# Tuning a minibinder against an endonuclease domain

The starting design is a helical minibinder of 75 residues, modelled against an endonuclease domain-containing protein from Alphaproteobacteria.

Target sequence: MPSRSDLLTRAKWMRLNPTEAEKRLWAILRAKRMTGFKFRRQVIIDGYIVDFVNFEYRLIVEADGSQHAESDYDKKRDAYLKMQGCQVLRFWNSDILKNGEAVAETIWHALQTPPLPSAATRLPPSPARGEGLESAYNV

Starting binder: MDLYEKIRKNPYLFAAFRELGFDPITGEPLPGGFLSKEDALLQIELYMDSPDFKEDYPETLEEAKKEMPEVFKNQ

Structure prediction before any mutation:
Amino acid sequence: MPSRSDLLTRAKWMRLNPTEAEKRLWAILRAKRMTGFKFRRQVIIDGYIVDFVNFEYRLIVEADGSQHAESDYDKKRDAYLKMQGCQVLRFWNSDILKNGEAVAETIWHALQTPPLPSAATRLPPSPARGEGLESAYNV
Amino acid sequence: MDLYEKIRKNPYLFAAFRELGFDPITGEPLPGGFLSKEDALLQIELYMDSPDFKEDYPETLEEAKKEMPEVFKNQ
């Protein structure tokens, strides 16, 4: 298990070295349409580091650069986060870079239907236009 | 100065710790939070060392004082 010092070092490095998709996603999350929804980036949760989190709405947003590799680490992390009542939206880097409007719409609709505070039921994303981003919701 | 004293005296850290699910005065968990206290404190440390700290504030300190007067009352 990574130490506290290791987690801090990794999180700091990731903040200083964002990928192009992460830069674009951060810009989407900071745009005027997202006013009122505060995201933090490279957040440590139970030994995991997540790309972007809105704590009030329990929404996690992740950029994914690997369409061919699914690690057991990522599956365990996503299962843990969902057990805590978080919704995890994962977008392929290509969608973020080439289809940012649909990504933004999917995230915005997720912020309209937050999970219950007790995390008793996971809320699906809105059936809005962003529903066509099937890779974004398969967590 | 320990981290809790910084949190209570700095209005931006105060607001951040509460957003992370903890009462900045007592240190106790708030309803609806899901982070462990250890993780919330780690996030505060990351926040203090990052450029996001500046980006998360209103454009001016004067506007921050207007928006969160309770946080600045005893500064």
């Amino acid at each position: 298990m990574p130490s506290r010092s290791d987690l801090l070092t990794r999180a700091k490095w990731m903040r200083l070295n964002p990928t192009e998709a992460e830069k674009r996603l951060w810009a989407i999350l900071r745009a005027k349409r997202m006013t009122g929804f505060k995201f933090r980036r490279q957040v440590i949760i139970d030994g995991y580091i997540v790309d972007f989190v809105n704590f009030e709405y329990r929404l996690i947003v992740e950029a994914d650069g690997s369409q061919h590799a699914e690690s057991d680490y990522d599956k365990k992390r996503d299962a843990y986060l969902k057990m805590q009542g978080c919704q995890v939206l994962r977008f392929w880097n290509s969608d973020i870079l080439k289809n940012g409007e649909a990504v933004a719409e999917t995230i915005w609709h997720a912020l309209q239907t937050p999970p219950l505070p007790s995390a008793a039921t996971r809320l699906p994303p809105s059936p809005a236009r962003g529903e066509g981003l099937e890779s974004a919701y398969n967590v | 100065m320990d981290l809790y004293e910084k949190i209570r005296k700095n209005p931006y850290l105060f607001a951040a710790f509460r957003e992370l699910g903890f009462d900045p005065i007592t240190g106790e968990p708030l309803p609806g939070g899901f982070l462990s206290k250890e993780d919330a404190l780690l996030q505060i440390e990351l926040y203090m060392d990052s450029p996001d700290f500046k980006e998360d504030y209103p454009e001016t300190l004067e506007e921050a004082k207007k928006e969160m007067p309770e946080v600045f009352k005893n500064q």

The binder's third helix lays L42 and L46 against the target's L8 and I44, while F34 and L35, in the preceding loop, cover the target's I45 and F55. Around this hydrophobic center, acidic binder residues pair with target arginines and a lysine.

All structures and binding effects here are computed, not measured. Each variant is compared with the reference, the best design so far.

## 1. Positions 35 and 46

Do L to I at position 35 and L to D at position 46 reduce affinity? No, predicted affinity stays about level. I35 covers the same target residues as the leucine. The new aspartate gives up the target's A11 and I44 but forms a salt bridge with its R15, so charge pairing may offset lost packing. The starting design remains the reference.

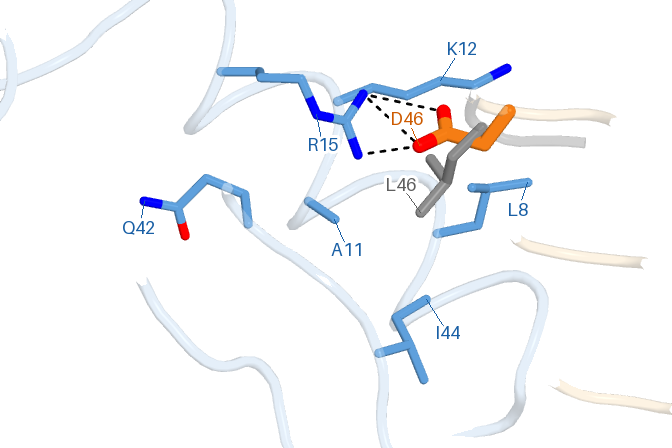
L to D at position 46 near target L8, K12 and R15, with the old side chain gray, the new one orange and the target blue. Only one of the repeated predictions is pictured each time, with dashes for its possible hydrogen bonds; only those that persist from model to model count as bonds in the text.

## 2. Positions 19 and 35

Are E to R at position 19 and L to S at position 35 gain-of-affinity mutations? No, predicted affinity falls sharply, and the model cannot place the binder reliably. In the reference, E19 pairs with the target's R40, where an arginine would face its own charge. Serine is probably too small and polar to cover the target's I45 and F55. Either could be responsible.

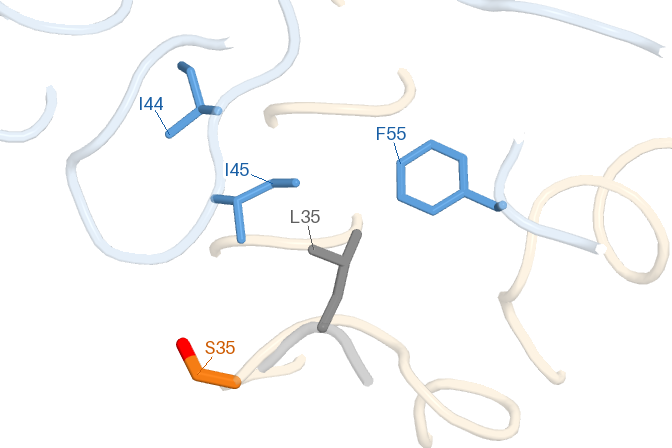
L to S at position 35, overlaid on the reference pose beside target I44, I45 and F55.

## 3. Positions 25, 46 and 55

Do I to D at position 25, L to K at position 46 and E to K at position 55 tighten or loosen the modelled complex? They loosen it greatly, leaving no trustworthy pose. The binder's I25 has no stable target contact, but its L46 sits by the target's R15 and its E55 pairs with R30. Lysines there plausibly repel this basic surface.

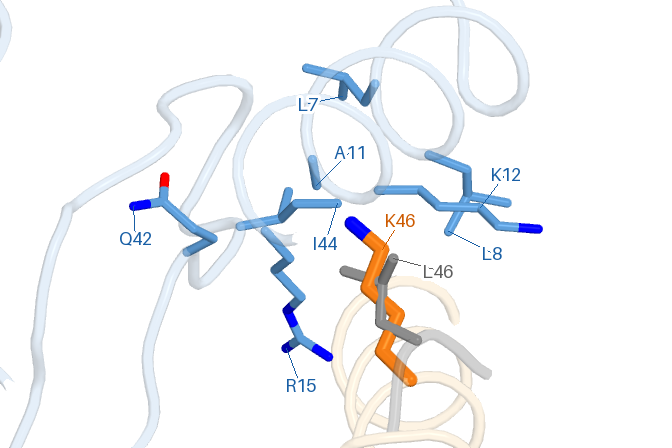
L to K at position 46, overlaid on the reference pose near target L8, K12 and R15.

## 4. Positions 16 and 42

What is the net effect of A to Q at position 16 and L to Y at position 42? Essentially none on predicted binding. Q16 hydrogen-bonds to the target's R40, which alanine only grazes. Y42 keeps the target's R4 but loses L8 and I44, so polar gains may balance poorer packing. The reference stands.

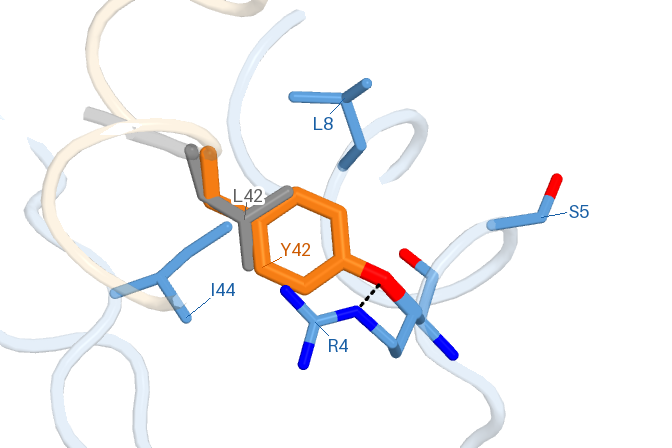
L to Y at position 42, with target R4, L8 and I44.

## 5. Positions 32, 34 and 42

Is the variant with G to W at position 32, F to R at position 34 and L to K at position 42 a downgrade? Yes, a predicted downgrade, with an uncertain pose. In the reference, G32's backbone hydrogen-bonds to the target's R58, F34 nestles among I45, F55, R58, Q84 and C86, and L42 covers L8 and I44. Crowding the loop or putting charges on these largely greasy patches could explain the loss.

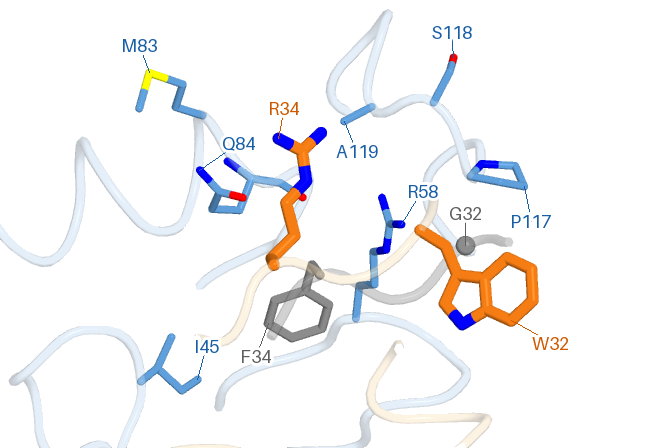
G to W at position 32 and F to R at position 34, overlaid on the reference pose near target I45, R58 and Q84.

## 6. Positions 45 and 46

Do E to R at position 45 and L to M at position 46 reduce affinity? No, the prediction hardly moves. The binder's salt bridge to the target's R4 disappears, while M46 keeps leucine's contacts with L8, A11 and R15. That bridge seems dispensable here, unless methionine compensates. Neither mutation is kept.

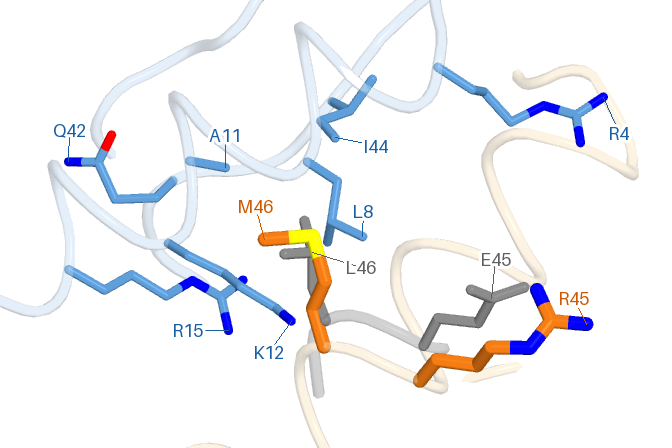
E to R at position 45 and L to M at position 46, with target R4, L8, A11 and R15.

## 7. Positions 46 and 71

Are L to N at position 46 and V to H at position 71 gain-of-affinity mutations? Yes, predicted affinity improves greatly. N46 still touches the target's L8 and I44, and adds hydrogen bonds to R15 and the backbone of Q42. Elsewhere, the binder's Y57 settles against the target's R30 and K38. Position 71 makes no lasting contact either way, but an indirect contribution cannot be excluded. This variant becomes the reference.

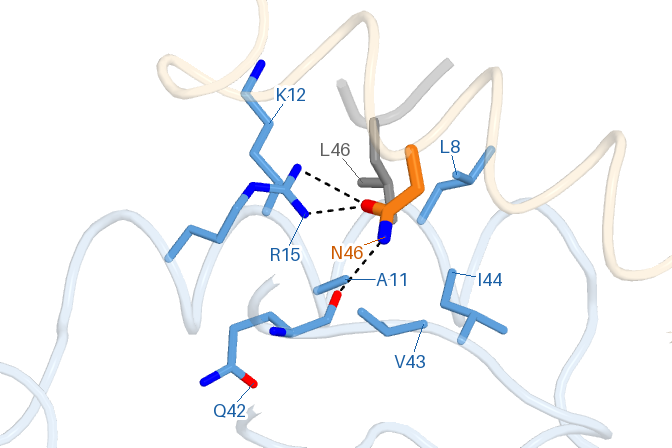
L to N at position 46, with target L8, R15, Q42 and I44.

## 8. Positions 45 and 57

Do E to Q at position 45 and Y to F at position 57 tighten or loosen the modelled complex? They loosen it substantially. Q45 loses the salt bridge to the target's R4 and the contact with L8. Without tyrosine's hydroxyl, F57 still touches the target's K38, but the hydrogen bond to the F39 backbone and the contact with R30 go. Both losses may matter.

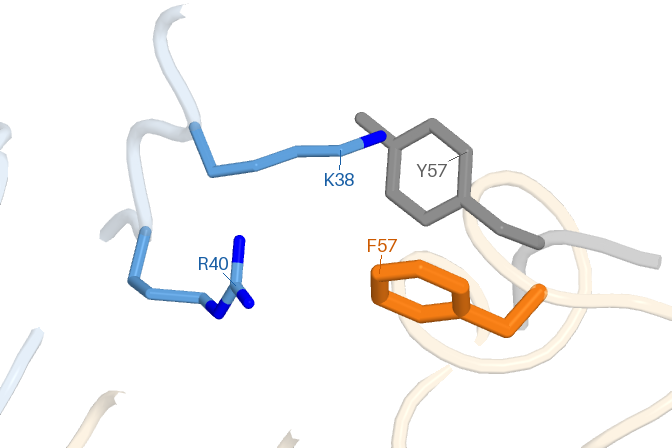
Y to F at position 57 near target K38 and R40, with the old binder overlaid on the new pose.

## 9. Positions 15, 42 and 53

What is the net effect of A to V at position 15, L to M at position 42 and F to M at position 53? A net gain in predicted binding. M42 covers the target's R4, L8 and I44 just as leucine does, while V15 and M53 only brush its R40. The binder's Y47 also gains contact with that arginine. The contacts single out no cause, and all three mutations enter the reference.

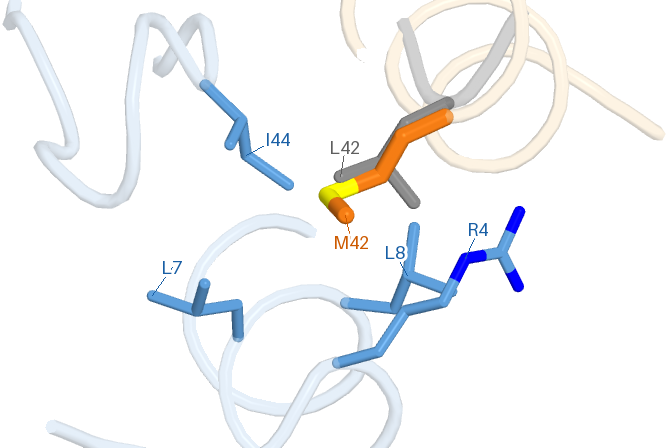
L to M at position 42, with target R4, L7, L8 and I44.

## 10. Positions 34, 42 and 47

Is the variant with F to H at position 34, M to W at position 42 and Y to I at position 47 a downgrade? Yes, predicted binding weakens and the pose shifts. H34 loses phenylalanine's seat on the target's I45 and F55, W42 loses the target's L8, and I47 only skims R40. Histidine may be too polar for that pocket, or tryptophan too bulky for its site.

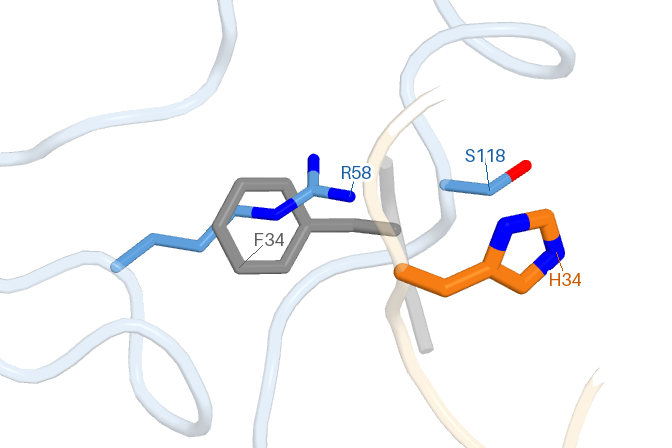
F to H at position 34 near target R58 and S118, with the old binder overlaid on the new pose.

## 11. Positions 43 and 50

Do Q to M at position 43 and S to W at position 50 reduce affinity? Yes, predicted affinity drops. M43 rests on the target's V43 and I44 but cannot make glutamine's hydrogen bond to the I44 backbone. W50 adds packing on the target's R15 and R41, while the binder's N46 loses its bond to Q42. The extra bulk apparently fails to repay the lost hydrogen bonds.

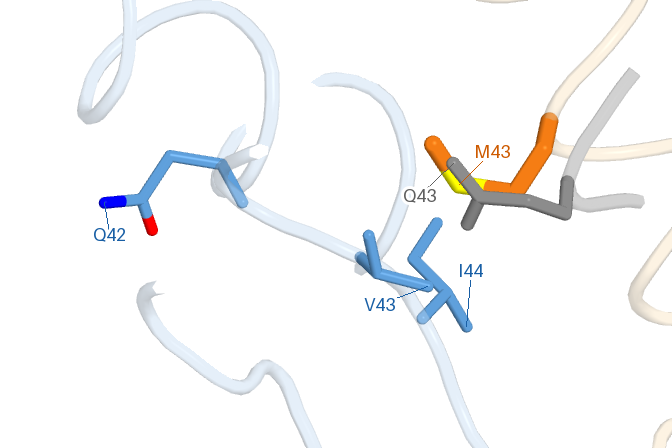
Q to M at position 43, with target Q42, V43 and I44.

## 12. Positions 20, 45 and 56

Are L to M at position 20, E to Y at position 45 and D to Y at position 56 gain-of-affinity mutations? No, predicted affinity falls steeply. M20 keeps leucine's contact with the target's F55. The tyrosines touch the target's L8, W26 and R30 but forfeit salt bridges to R4 and R41, and the binder's D52 also lets go of R15. Lost charge pairing is the likely cost.

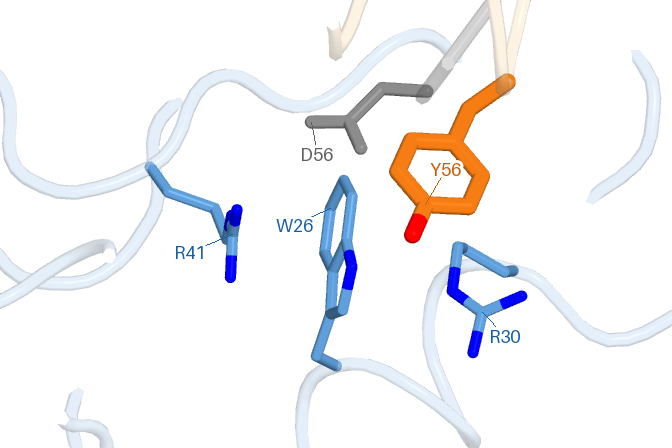
D to Y at position 56, with target W26, R30 and R41.

## 13. Positions 45 and 56

Do E to Q at position 45 and D to M at position 56 tighten or loosen the modelled complex? They loosen it markedly. Q45 keeps the target's L8 and M56 leans on W26 and R41, yet the same salt bridges vanish. This strengthens the case for acids, without separating the two positions.

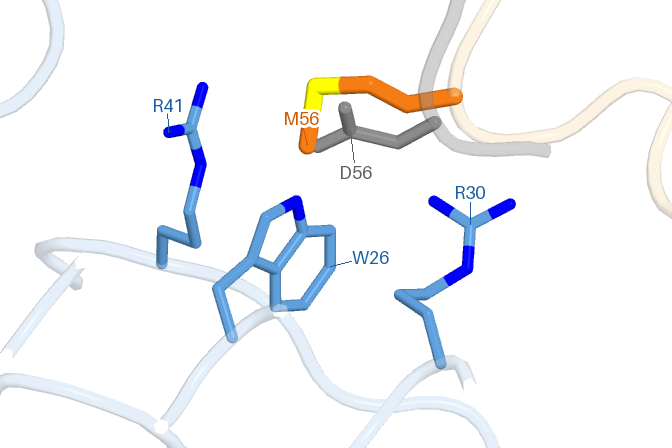
D to M at position 56, with target W26, R30 and R41.

## 14. Positions 39 and 52

What is the net effect of D to Y at position 39 and D to S at position 52? A large loss in predicted binding, with a shifted pose. Y39 removes a like-charge pairing with the target's D46 and hydrogen-bonds to the backbone of G47 instead of D46. S52 gives up salt bridges to the target's R15 and R41. Any relief from repulsion seems outweighed by those losses or by the shift.

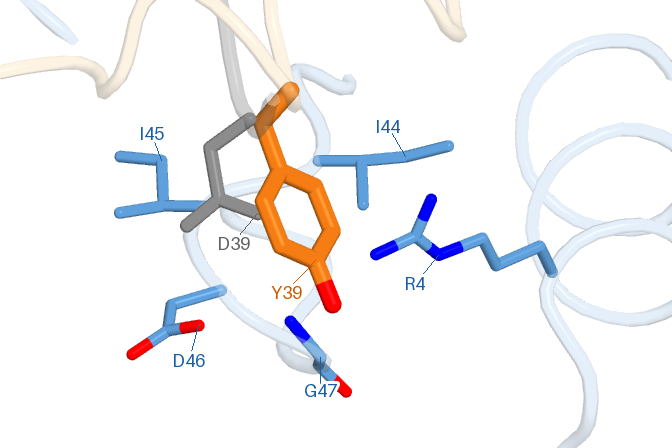
D to Y at position 39, with target I44, D46 and G47.

## 15. Positions 46 and 58

Is the variant with N to L at position 46 and P to A at position 58 a downgrade? No, it is a predicted upgrade and becomes the reference. The restored leucine trades asparagine's hydrogen bonds for packing on the target's A11, K12 and R15. Binder position 58 has no stable target contact, though removing proline may relax the fourth helix. Since both directions of the swap at 46 accompany gains, the partner mutations or the surroundings may matter more than the swap.

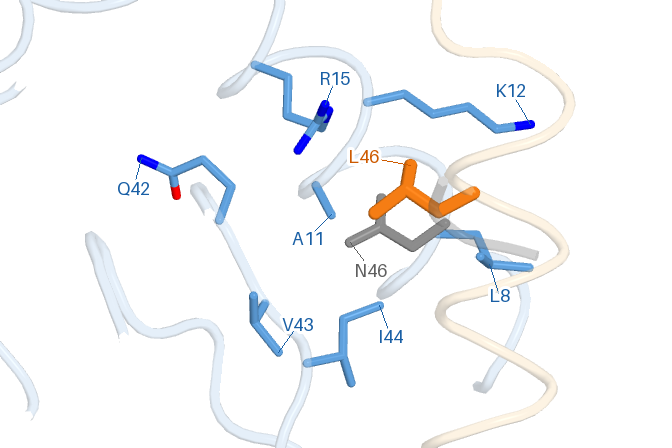
N to L at position 46, with target A11, K12, R15 and Q42.

## 16. Positions 42 and 57

Do M to F at position 42 and Y to Q at position 57 reduce affinity? Yes, predicted affinity drops heavily. F42 keeps most of methionine's contacts, missing only the target's L7. Q57 loses tyrosine's packing and hydrogen bond with the target's R40, and the binder's D56 releases R40 and R41. This suggests that Y57 helps seat the fourth helix, though F42 may share the blame.

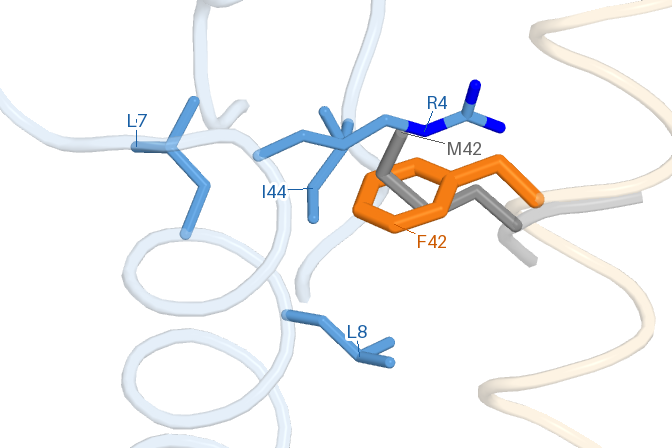
M to F at position 42, with target R4, L7, L8 and I44.

## What this target wants

The best design is variant 15, with a confidently modelled interface and far better predicted binding than the start.

Final binder: MDLYEKIRKNPYLFVAFRELGFDPITGEPLPGGFLSKEDALMQIELYMDSPDMKEDYAETLEEAKKEMPEHFKNQ

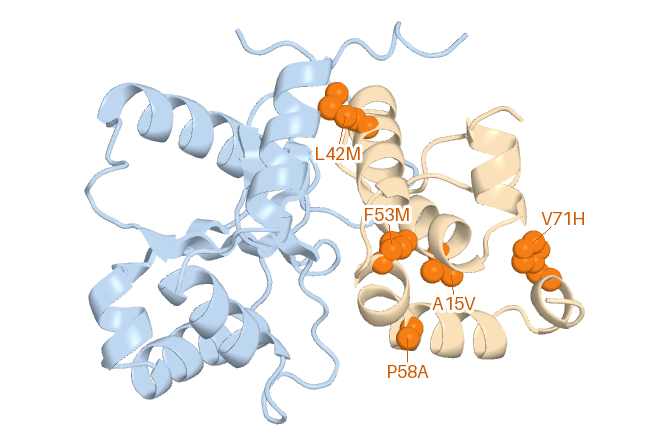
The final complex, with the target pale blue, the binder pale orange and side chains that differ from the start as orange spheres.

It carries V15, M42, M53, A58 and H71. Only M42 among them contacts the target steadily, so contacts explain the gain only in part. No mutation is tested alone, which makes each preference an inference.

The predictions favor a hydrophobic center: binder F34 and leucine or isoleucine at 35 over the target's F55 and I45, and methionine or leucine at 42 over L8 and I44. Aromatics at 42 never accompany a gain. Position 46 is more forgiving, accepting leucine, asparagine, methionine or aspartate.

Around that center, they favor binder Q43 bonding to the target's I44 backbone, Y57 against its R40, and acids at 19, 52 and 56 facing R40, R41 and R15. E45 looks worth keeping, although one variant loses it at no predicted cost. The changes to avoid are small polar or charged residues in the hydrophobic center, most new positive charges near the target's arginines, and extra packing bought at the price of salt bridges or hydrogen bonds to the target's strand.